# Tuning a nanobody against a CENP-V/GFA domain-containing protein

The target was a CENP-V/GFA domain-containing protein from Gammaproteobacteria.

Target sequence: MHKGSCLCGRVRYEYSGGIDEVSMCHCKQCQKAQGSAFVAVAPILSEGFHITEGACYLKEYRASPNKSRVFCAECGSPLCSARDDRPEVKRLRLGTLGYPRAAK

Starting nanobody, numbered sequentially along the chain: EVQLVESGGGLVQPGGSLRLSCAASGFTISDYTMAWFRQAPGKEREFVAESDAFGGRVYGASVVGRFTMSRDDSKNTVYLQMNSLRAEDTAVYYCAAFDDDDDYPGETYWGQGTLVTVSS

Predicted starting complex, target first:
Amino acid sequence: MHKGSCLCGRVRYEYSGGIDEVSMCHCKQCQKAQGSAFVAVAPILSEGFHITEGACYLKEYRASPNKSRVFCAECGSPLCSARDDRPEVKRLRLGTLGYPRAAK
Amino acid sequence: EVQLVESGGGLVQPGGSLRLSCAASGFTISDYTMAWFRQAPGKEREFVAESDAFGGRVYGASVVGRFTMSRDDSKNTVYLQMNSLRAEDTAVYYCAAFDDDDDYPGETYWGQGTLVTVSS
């Protein structure tokens, strides 16, 4: 079981599948969306991915009609992307793995 | 003209193995996410595996540990090695290509499918 969150910790998720093989994506959309020369992402199964906290803070951006990019509206952290014609798989931003410092 | 052509389907005993191939023509697979889906009669399509252009791979929960997807960019071909086959793996298997490019979307391409029958 993998756990992760946005930067501010308001959005949290769990993923029950494996994260075995990852991508270093250099496409233009990823570069612009992340403000980075590349993005570490992993393809994951949508059926194993669940938002556990803060779903109300999620916002979607569609640079093209067939692709969604989901981020925390409060802190801006990108979380995942998905294509409408392949909803079975999401692309998880690996920088979201783990929780921020404890909220105690 | 773009084509994806699957081959290697057939009849196999439970516990057996098959290797499916998908040869692409009219485009190069190196910039595409290549995927396998399957559909049994009367059921919704099921995701089987994908291999993206940057090294990412993921397998459907029902096949992980039994199936291995690979790509050979020099032959413009992807493969699905299916081991430990079960009756529930009986389906038509489809190869698909998803363009991972920028805002100007490339098309999604699908093959015609190859039938795999796992017979008790």

All structures and outcomes described here were computed with a structural model and remain plausible predictions, untested by experiment.

## 1. T108K

Thr108, in the nanobody's CDR3, hydrogen-bonded to the target's Arg83 and Asp85. Replacing it with lysine was predicted to be strongly deleterious, so the starting design remained the parent. The mutant could not be placed reliably on the target. A short hydroxyl side chain can partner both charged residues, whereas lysine probably overshot the site and brought a positive charge close to Arg83.

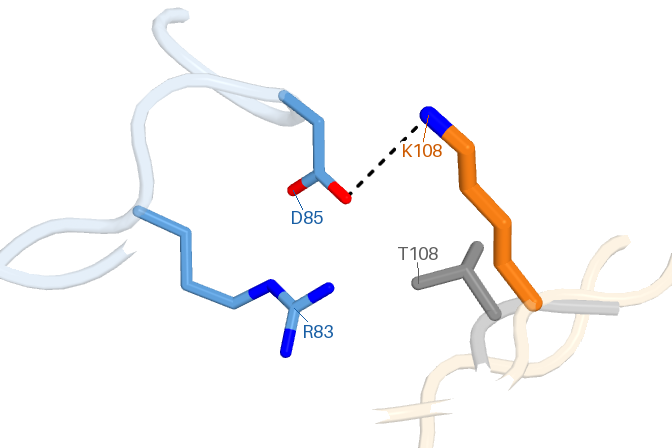
T108K beside target Arg83 and Asp85, with the old side chain in gray, the new one in orange and target residues in blue. The close-ups each come from a single predicted structure, whose polar contacts are dashed; the description keeps to bonds found in a majority of the models.

## 2. G56L

In CDR2, the backbone of Gly56 formed a hydrogen bond with target Ser23. Leucine here was expected to hurt badly, and it was not kept. No dependable binding mode emerged. Glycine allows close approach and unusual backbone angles, either of which a bulky leucine may have prevented.

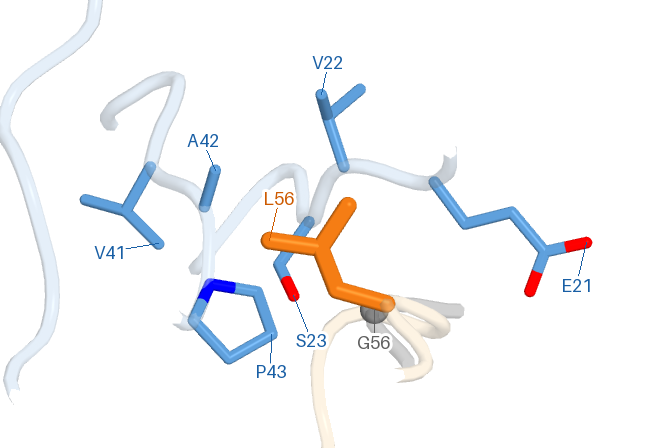
G56L laid onto the parent's pose, near target Glu21, Val22, Ser23 and Pro43.

## 3. E50Q

Glu50 of CDR2 made a salt bridge with target Arg86 and rested against target Val89. The change to glutamine was predicted to be highly deleterious and was discarded. The model found no convincing complex. Because glutamine has nearly the same shape as glutamate, the missing negative charge was the likely cause.

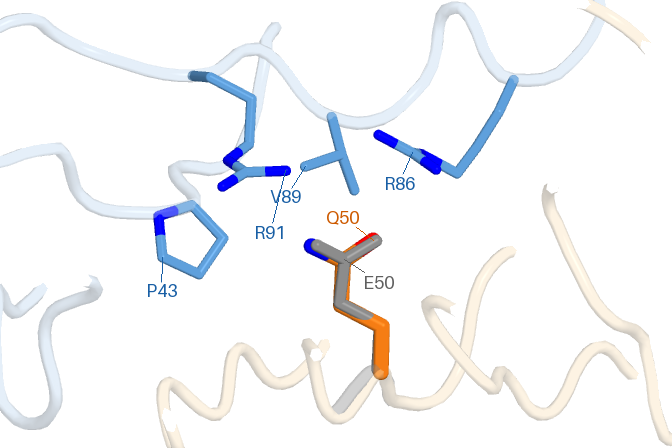
E50Q superimposed on the parent's pose, with target Pro43, Arg86, Val89 and Arg91.

## 4. D100T

This substitution put threonine in place of CDR3's Asp100, which formed a salt bridge with target Arg91. It was expected to hurt severely, leaving the parent unchanged. The mutant's position on the target was uncertain. Removing an acid from a loop facing a basic surface may have weakened the attraction, and the branched threonine may also have altered the loop's shape.

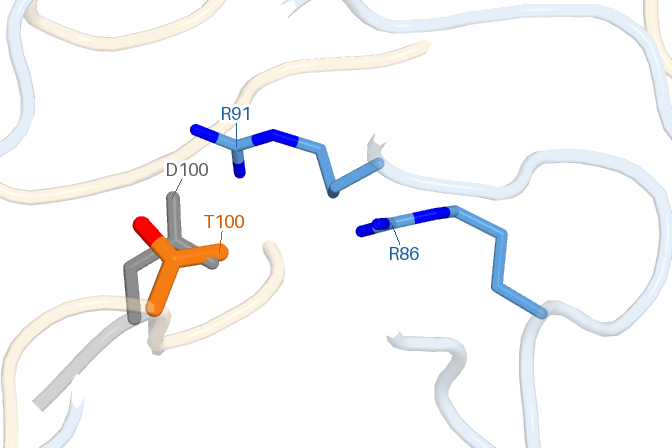
D100T laid onto the parent's pose, beside target Arg86 and Arg91.

## 5. F98Y and T108I

Two CDR3 residues changed together. Phe98 lay against the target's Arg83, Asp85 and Arg86, while Thr108 hydrogen-bonded to the first two. The pair was predicted to be strongly deleterious and was dropped. No reliable complex was available to inspect. Isoleucine lacks threonine's hydroxyl and tyrosine adds one that might have crowded the same patch, so either could have been responsible.

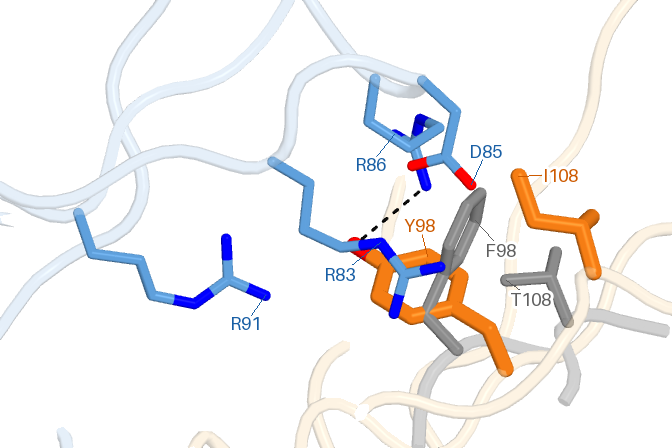
F98Y and T108I with target Arg83, Asp85, Arg86 and Arg91.

## 6. F54H and R57N

In CDR2, Phe54 covered the target strand formed by Ser23, Met24 and Cys25, and Arg57 leaned on target Glu21 in a salt bridge. Histidine and asparagine in their places were expected to hurt greatly, and neither was retained. The model could not settle on a placement. A smaller, more polar ring, the loss of a positive charge, or both may have loosened the loop's hold.

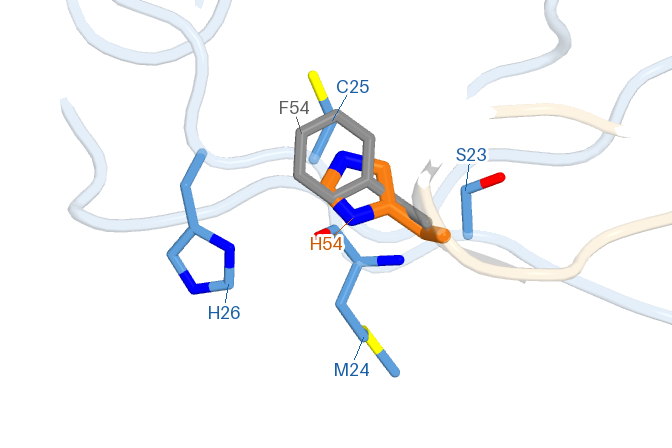
F54H overlaid on the parent's pose, with target Ser23, Met24, Cys25 and His26.

## 7. R57K

Here the nanobody's Arg57, the salt-bridge partner of target Glu21, became lysine. This substitution was predicted to be beneficial, and the mutant became the new parent.

Lys57 kept the packing and the salt bridge while adding a backbone-to-backbone hydrogen bond with Glu21. Two more such bonds appeared, between binder Gly56 and target Val22 and between binder Phe54 and target Met24. Lysine preserves the charge with a smaller tip than arginine, which perhaps let CDR2 settle along the target's main chain. Even a conservative substitution can thus change what its neighbors touch.

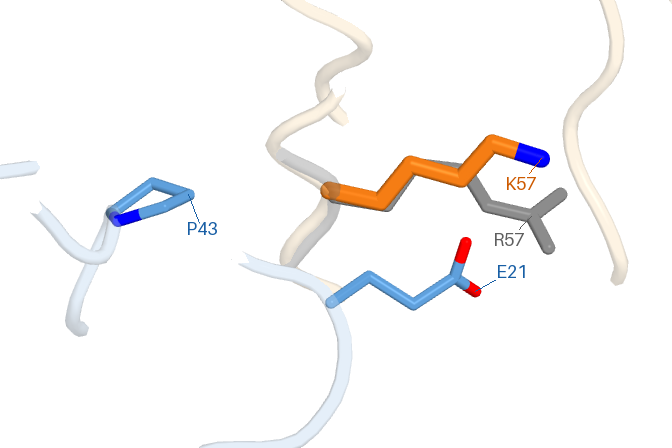
R57K beside target Glu21 and Pro43.

## 8. K57R and F98R

The nanobody's Lys57, paired with target Glu21, reverted to arginine. Its Phe98, which contacted target Arg83, Asp85 and Arg86, also became arginine. The combination was predicted to be severely deleterious, so the R57K parent stood.

No trustworthy pose resulted. This mutant differed from the starting design only by F98R, which pointed to that substitution as the main problem. A positive side chain was probably repelled by the two target arginines that the neutral ring had packed against.

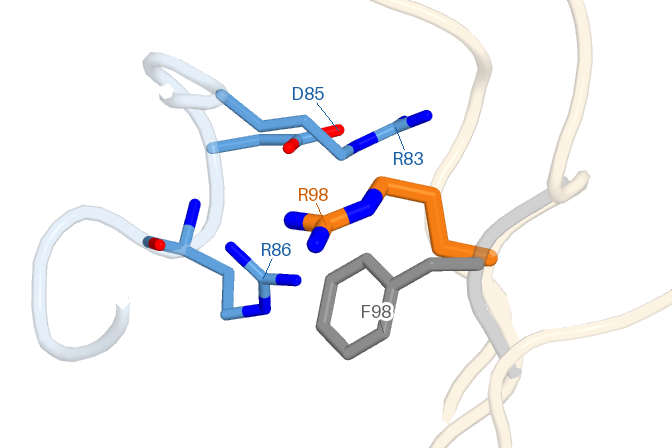
F98R laid onto the parent's pose, with target Arg83, Asp85 and Arg86.

## 9. T33D and G55P

Thr33 of CDR1 hydrogen-bonded to target Arg91, and Gly55 of CDR2 only grazed target Glu21, Val22 and Ser23. Changing them to aspartate and proline was expected to hurt substantially, and the mutant was set aside.

Asp33 formed salt bridges with target Arg86 and Arg91, while Pro55 just brushed Glu21. However, the binder lost the main-chain bonds from Gly56 and Lys57 to target Val22 and Glu21, along with Glu50's packing against target Val89. Rigid proline may have distorted CDR2, or the added acid may have disturbed the binder's nearby Glu50. In either case, the new salt bridges did not make up for the losses.

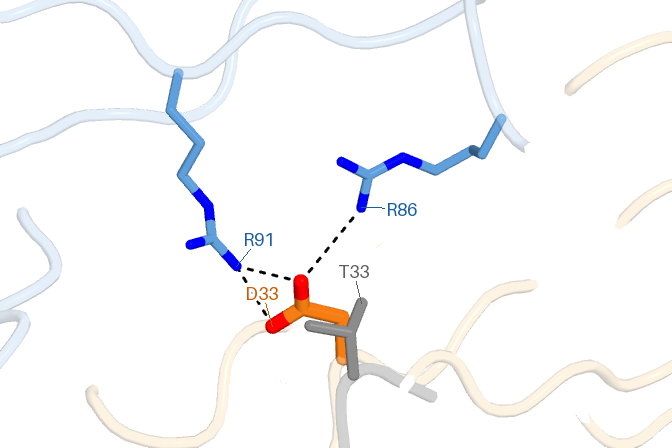
T33D with target Arg86 and Arg91.

## 10. D100Y

The nanobody's Asp100, still paired with target Arg91, was exchanged for tyrosine. The effect was predicted to be strongly deleterious, and aspartate stayed. As with threonine, no credible complex formed in the model. These very different replacements both removed a small acidic side chain, suggesting that its charge or its influence on loop shape mattered.

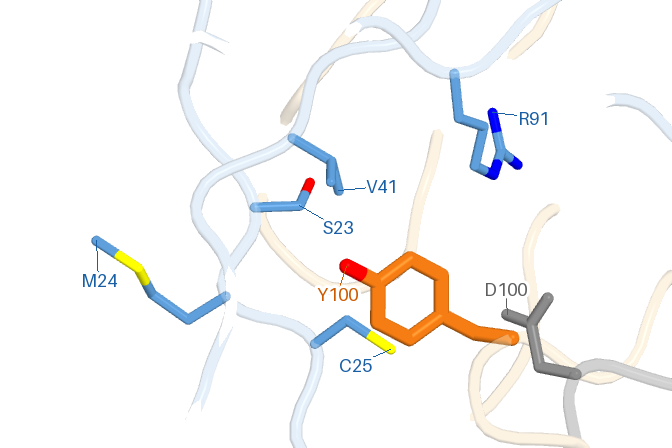
D100Y with target Ser23, Met24, Cys25, Val41 and Arg91.

## 11. F54T and K57N

The binder's Phe54 packed along target Ser23 to Cys25 and shared a backbone bond with Met24. Its Lys57 held target Glu21 through both side chain and backbone. Substituting threonine and asparagine was expected to hurt badly, so the parent was kept. The binding geometry was left unresolved. As in mutant 6, the phenyl ring and the positive charge disappeared together, and their contributions could not be separated.

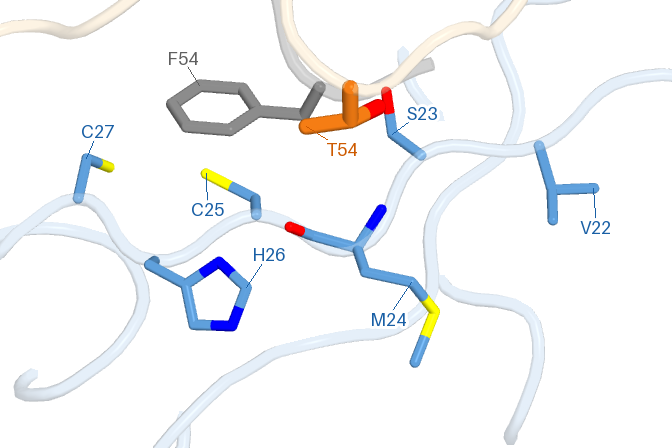
F54T superimposed on the parent's pose, along target Val22 to Cys27.

## 12. T33W and K57I

Tryptophan replaced the binder's Thr33, a hydrogen-bond partner of target Arg91, and isoleucine replaced its Lys57 opposite target Glu21. Together they were predicted to be highly deleterious and went no further. The model gave no reliable arrangement of the two proteins. Tryptophan may have been too large for its site, and isoleucine could not supply a salt bridge.

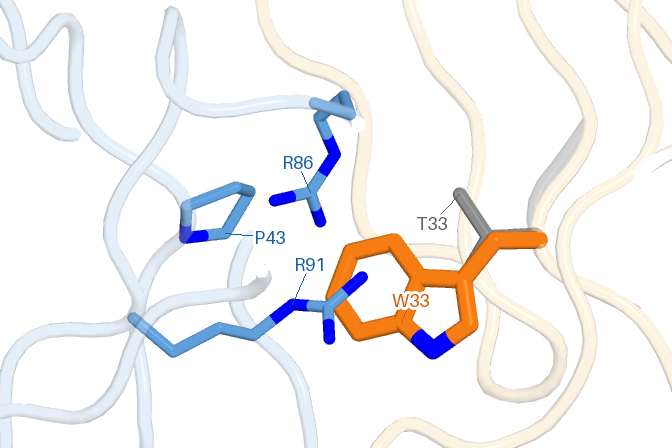
T33W laid onto the parent's pose, near target Pro43, Arg86 and Arg91.

## 13. F54N and Y104H

Phe54 of CDR2 lay on the target strand around Met24, whereas Tyr104 of CDR3 had no persistent target contact. Asparagine and histidine at these positions were expected to hurt greatly, and both were rejected.

Asn54 sat at a different patch, bonding to the backbone of target Ala63 and touching Ser64. His104 found no steady partner, and the binder's main-chain bonds to target Glu21 and Val22 vanished. An aromatic ring at position 54 may help keep CDR2 aligned, although an effect of His104 could not be excluded.

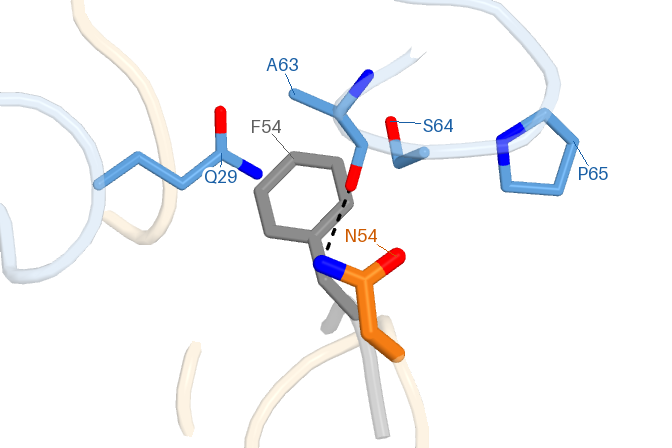
F54N with the parent laid onto the mutant's pose, near target Gln29, Ala63, Ser64 and Pro65.

## 14. D99P and Y104T

In CDR3, Asp99 hydrogen-bonded to target Arg83 through its backbone, and Tyr104 made no lasting contact. Proline and threonine here were predicted to be beneficial, and both joined R57K in the parent.

Pro99 retained the backbone bond, as proline can when its carbonyl is the acceptor, and Thr104 made no steady contact. The contacts therefore did not explain the gain. Proline may have stiffened the loop in a useful shape, but neither substitution was tested alone.

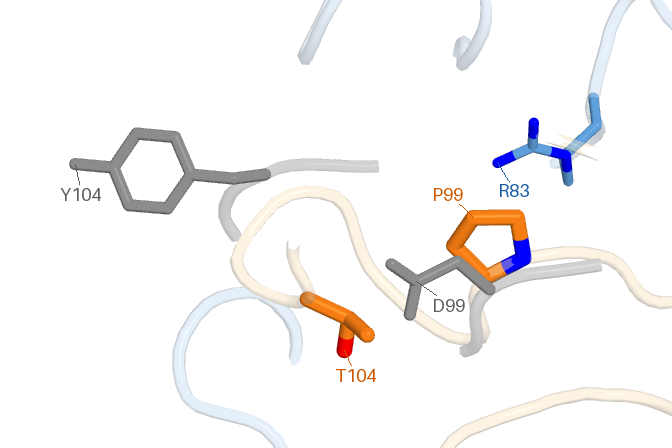
D99P and Y104T with target Arg83.

## 15. F54Y and P105S

The binder's Phe54, resting on target Ser23, Met24 and Cys25, became tyrosine. Its Pro105, which had no stable target contact, became serine. The pair was expected to help and was carried forward.

Tyr54 preserved the packing and the backbone bond to Met24 and also reached target His26. Ser105 had no steady partner, but CDR3's contacts shifted. Binder Asp101 gained a backbone hydrogen bond to target Gln29, plus packing and a salt bridge with target Lys67. Binder Asp100 lost its backbone bond to Lys67 and its salt bridge with target Arg91, so that particular bridge appeared dispensable in this setting. The gain may have come from the longer aromatic side chain, a loop freed to rearrange, or both.

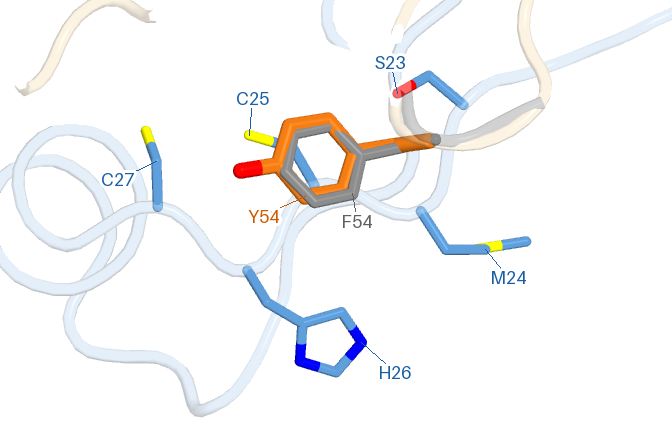
F54Y along target Ser23, Met24, Cys25, His26 and Cys27.

## 16. E50Q

In the updated parent, Glu50 still paired with target Arg86 and touched target Val89. Glutamine was again predicted to be strongly deleterious and was not adopted. Once more the model could not place the nanobody with confidence, suggesting that the intervening substitutions had not relieved the need for this charge.

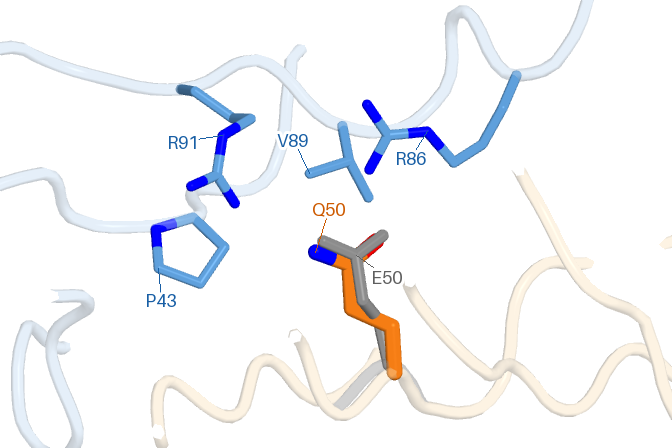
E50Q overlaid on the parent's pose, with target Pro43, Arg86, Val89 and Arg91.

## The resulting design and what the predictions favor

Mutant 15 was the best design overall, carrying F54Y, R57K, D99P, Y104T and P105S. Together these were predicted to be strongly beneficial relative to the start, with a confidently modelled interface.

Final sequence: EVQLVESGGGLVQPGGSLRLSCAASGFTISDYTMAWFRQAPGKEREFVAESDAYGGKVYGASVVGRFTMSRDDSKNTVYLQMNSLRAEDTAVYYCAAFPDDDDTSGETYWGQGTLVTVSS

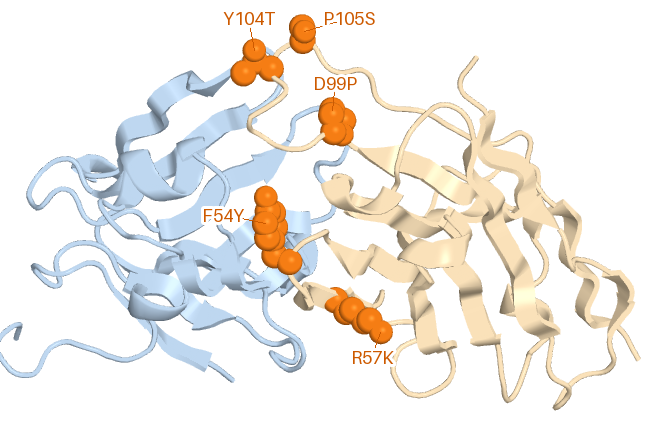
The whole final complex, with the target in pale blue, the binder in pale orange and the side chains that differ from the start as orange spheres.

The predictions favor a CDR2 that runs closely along target Glu21 to His26, held by main-chain hydrogen bonds. The preferred binder residues are an aromatic tyrosine or phenylalanine at 54, glycines at 55 and 56, and lysine at 57.

They also favor acids facing the target's basic residues: Glu50 opposite Arg86, Asp52 opposite Arg91, and Asp101 opposite Lys67 and Arg69. The binder's Asp100 is worth keeping despite its changing contacts. Around target Arg83 and Asp85, uncharged binder residues fit best, with Phe98 and Pro99 supplying packing and Thr108 hydrogen bonds. The binder's Phe37, Arg45, Phe47 and Val58, which were never varied, complete the modelled interface around target Leu45, Glu88 and Val89.

The predictions argue most clearly against neutralizing binder position 50 or 100, adding bulk at 56, or placing a positive charge at 98 or 108. Evidence from paired substitutions, which is less certain, also discourages small polar residues at 54, proline at 55, uncharged residues at 57, and aspartate or tryptophan at 33.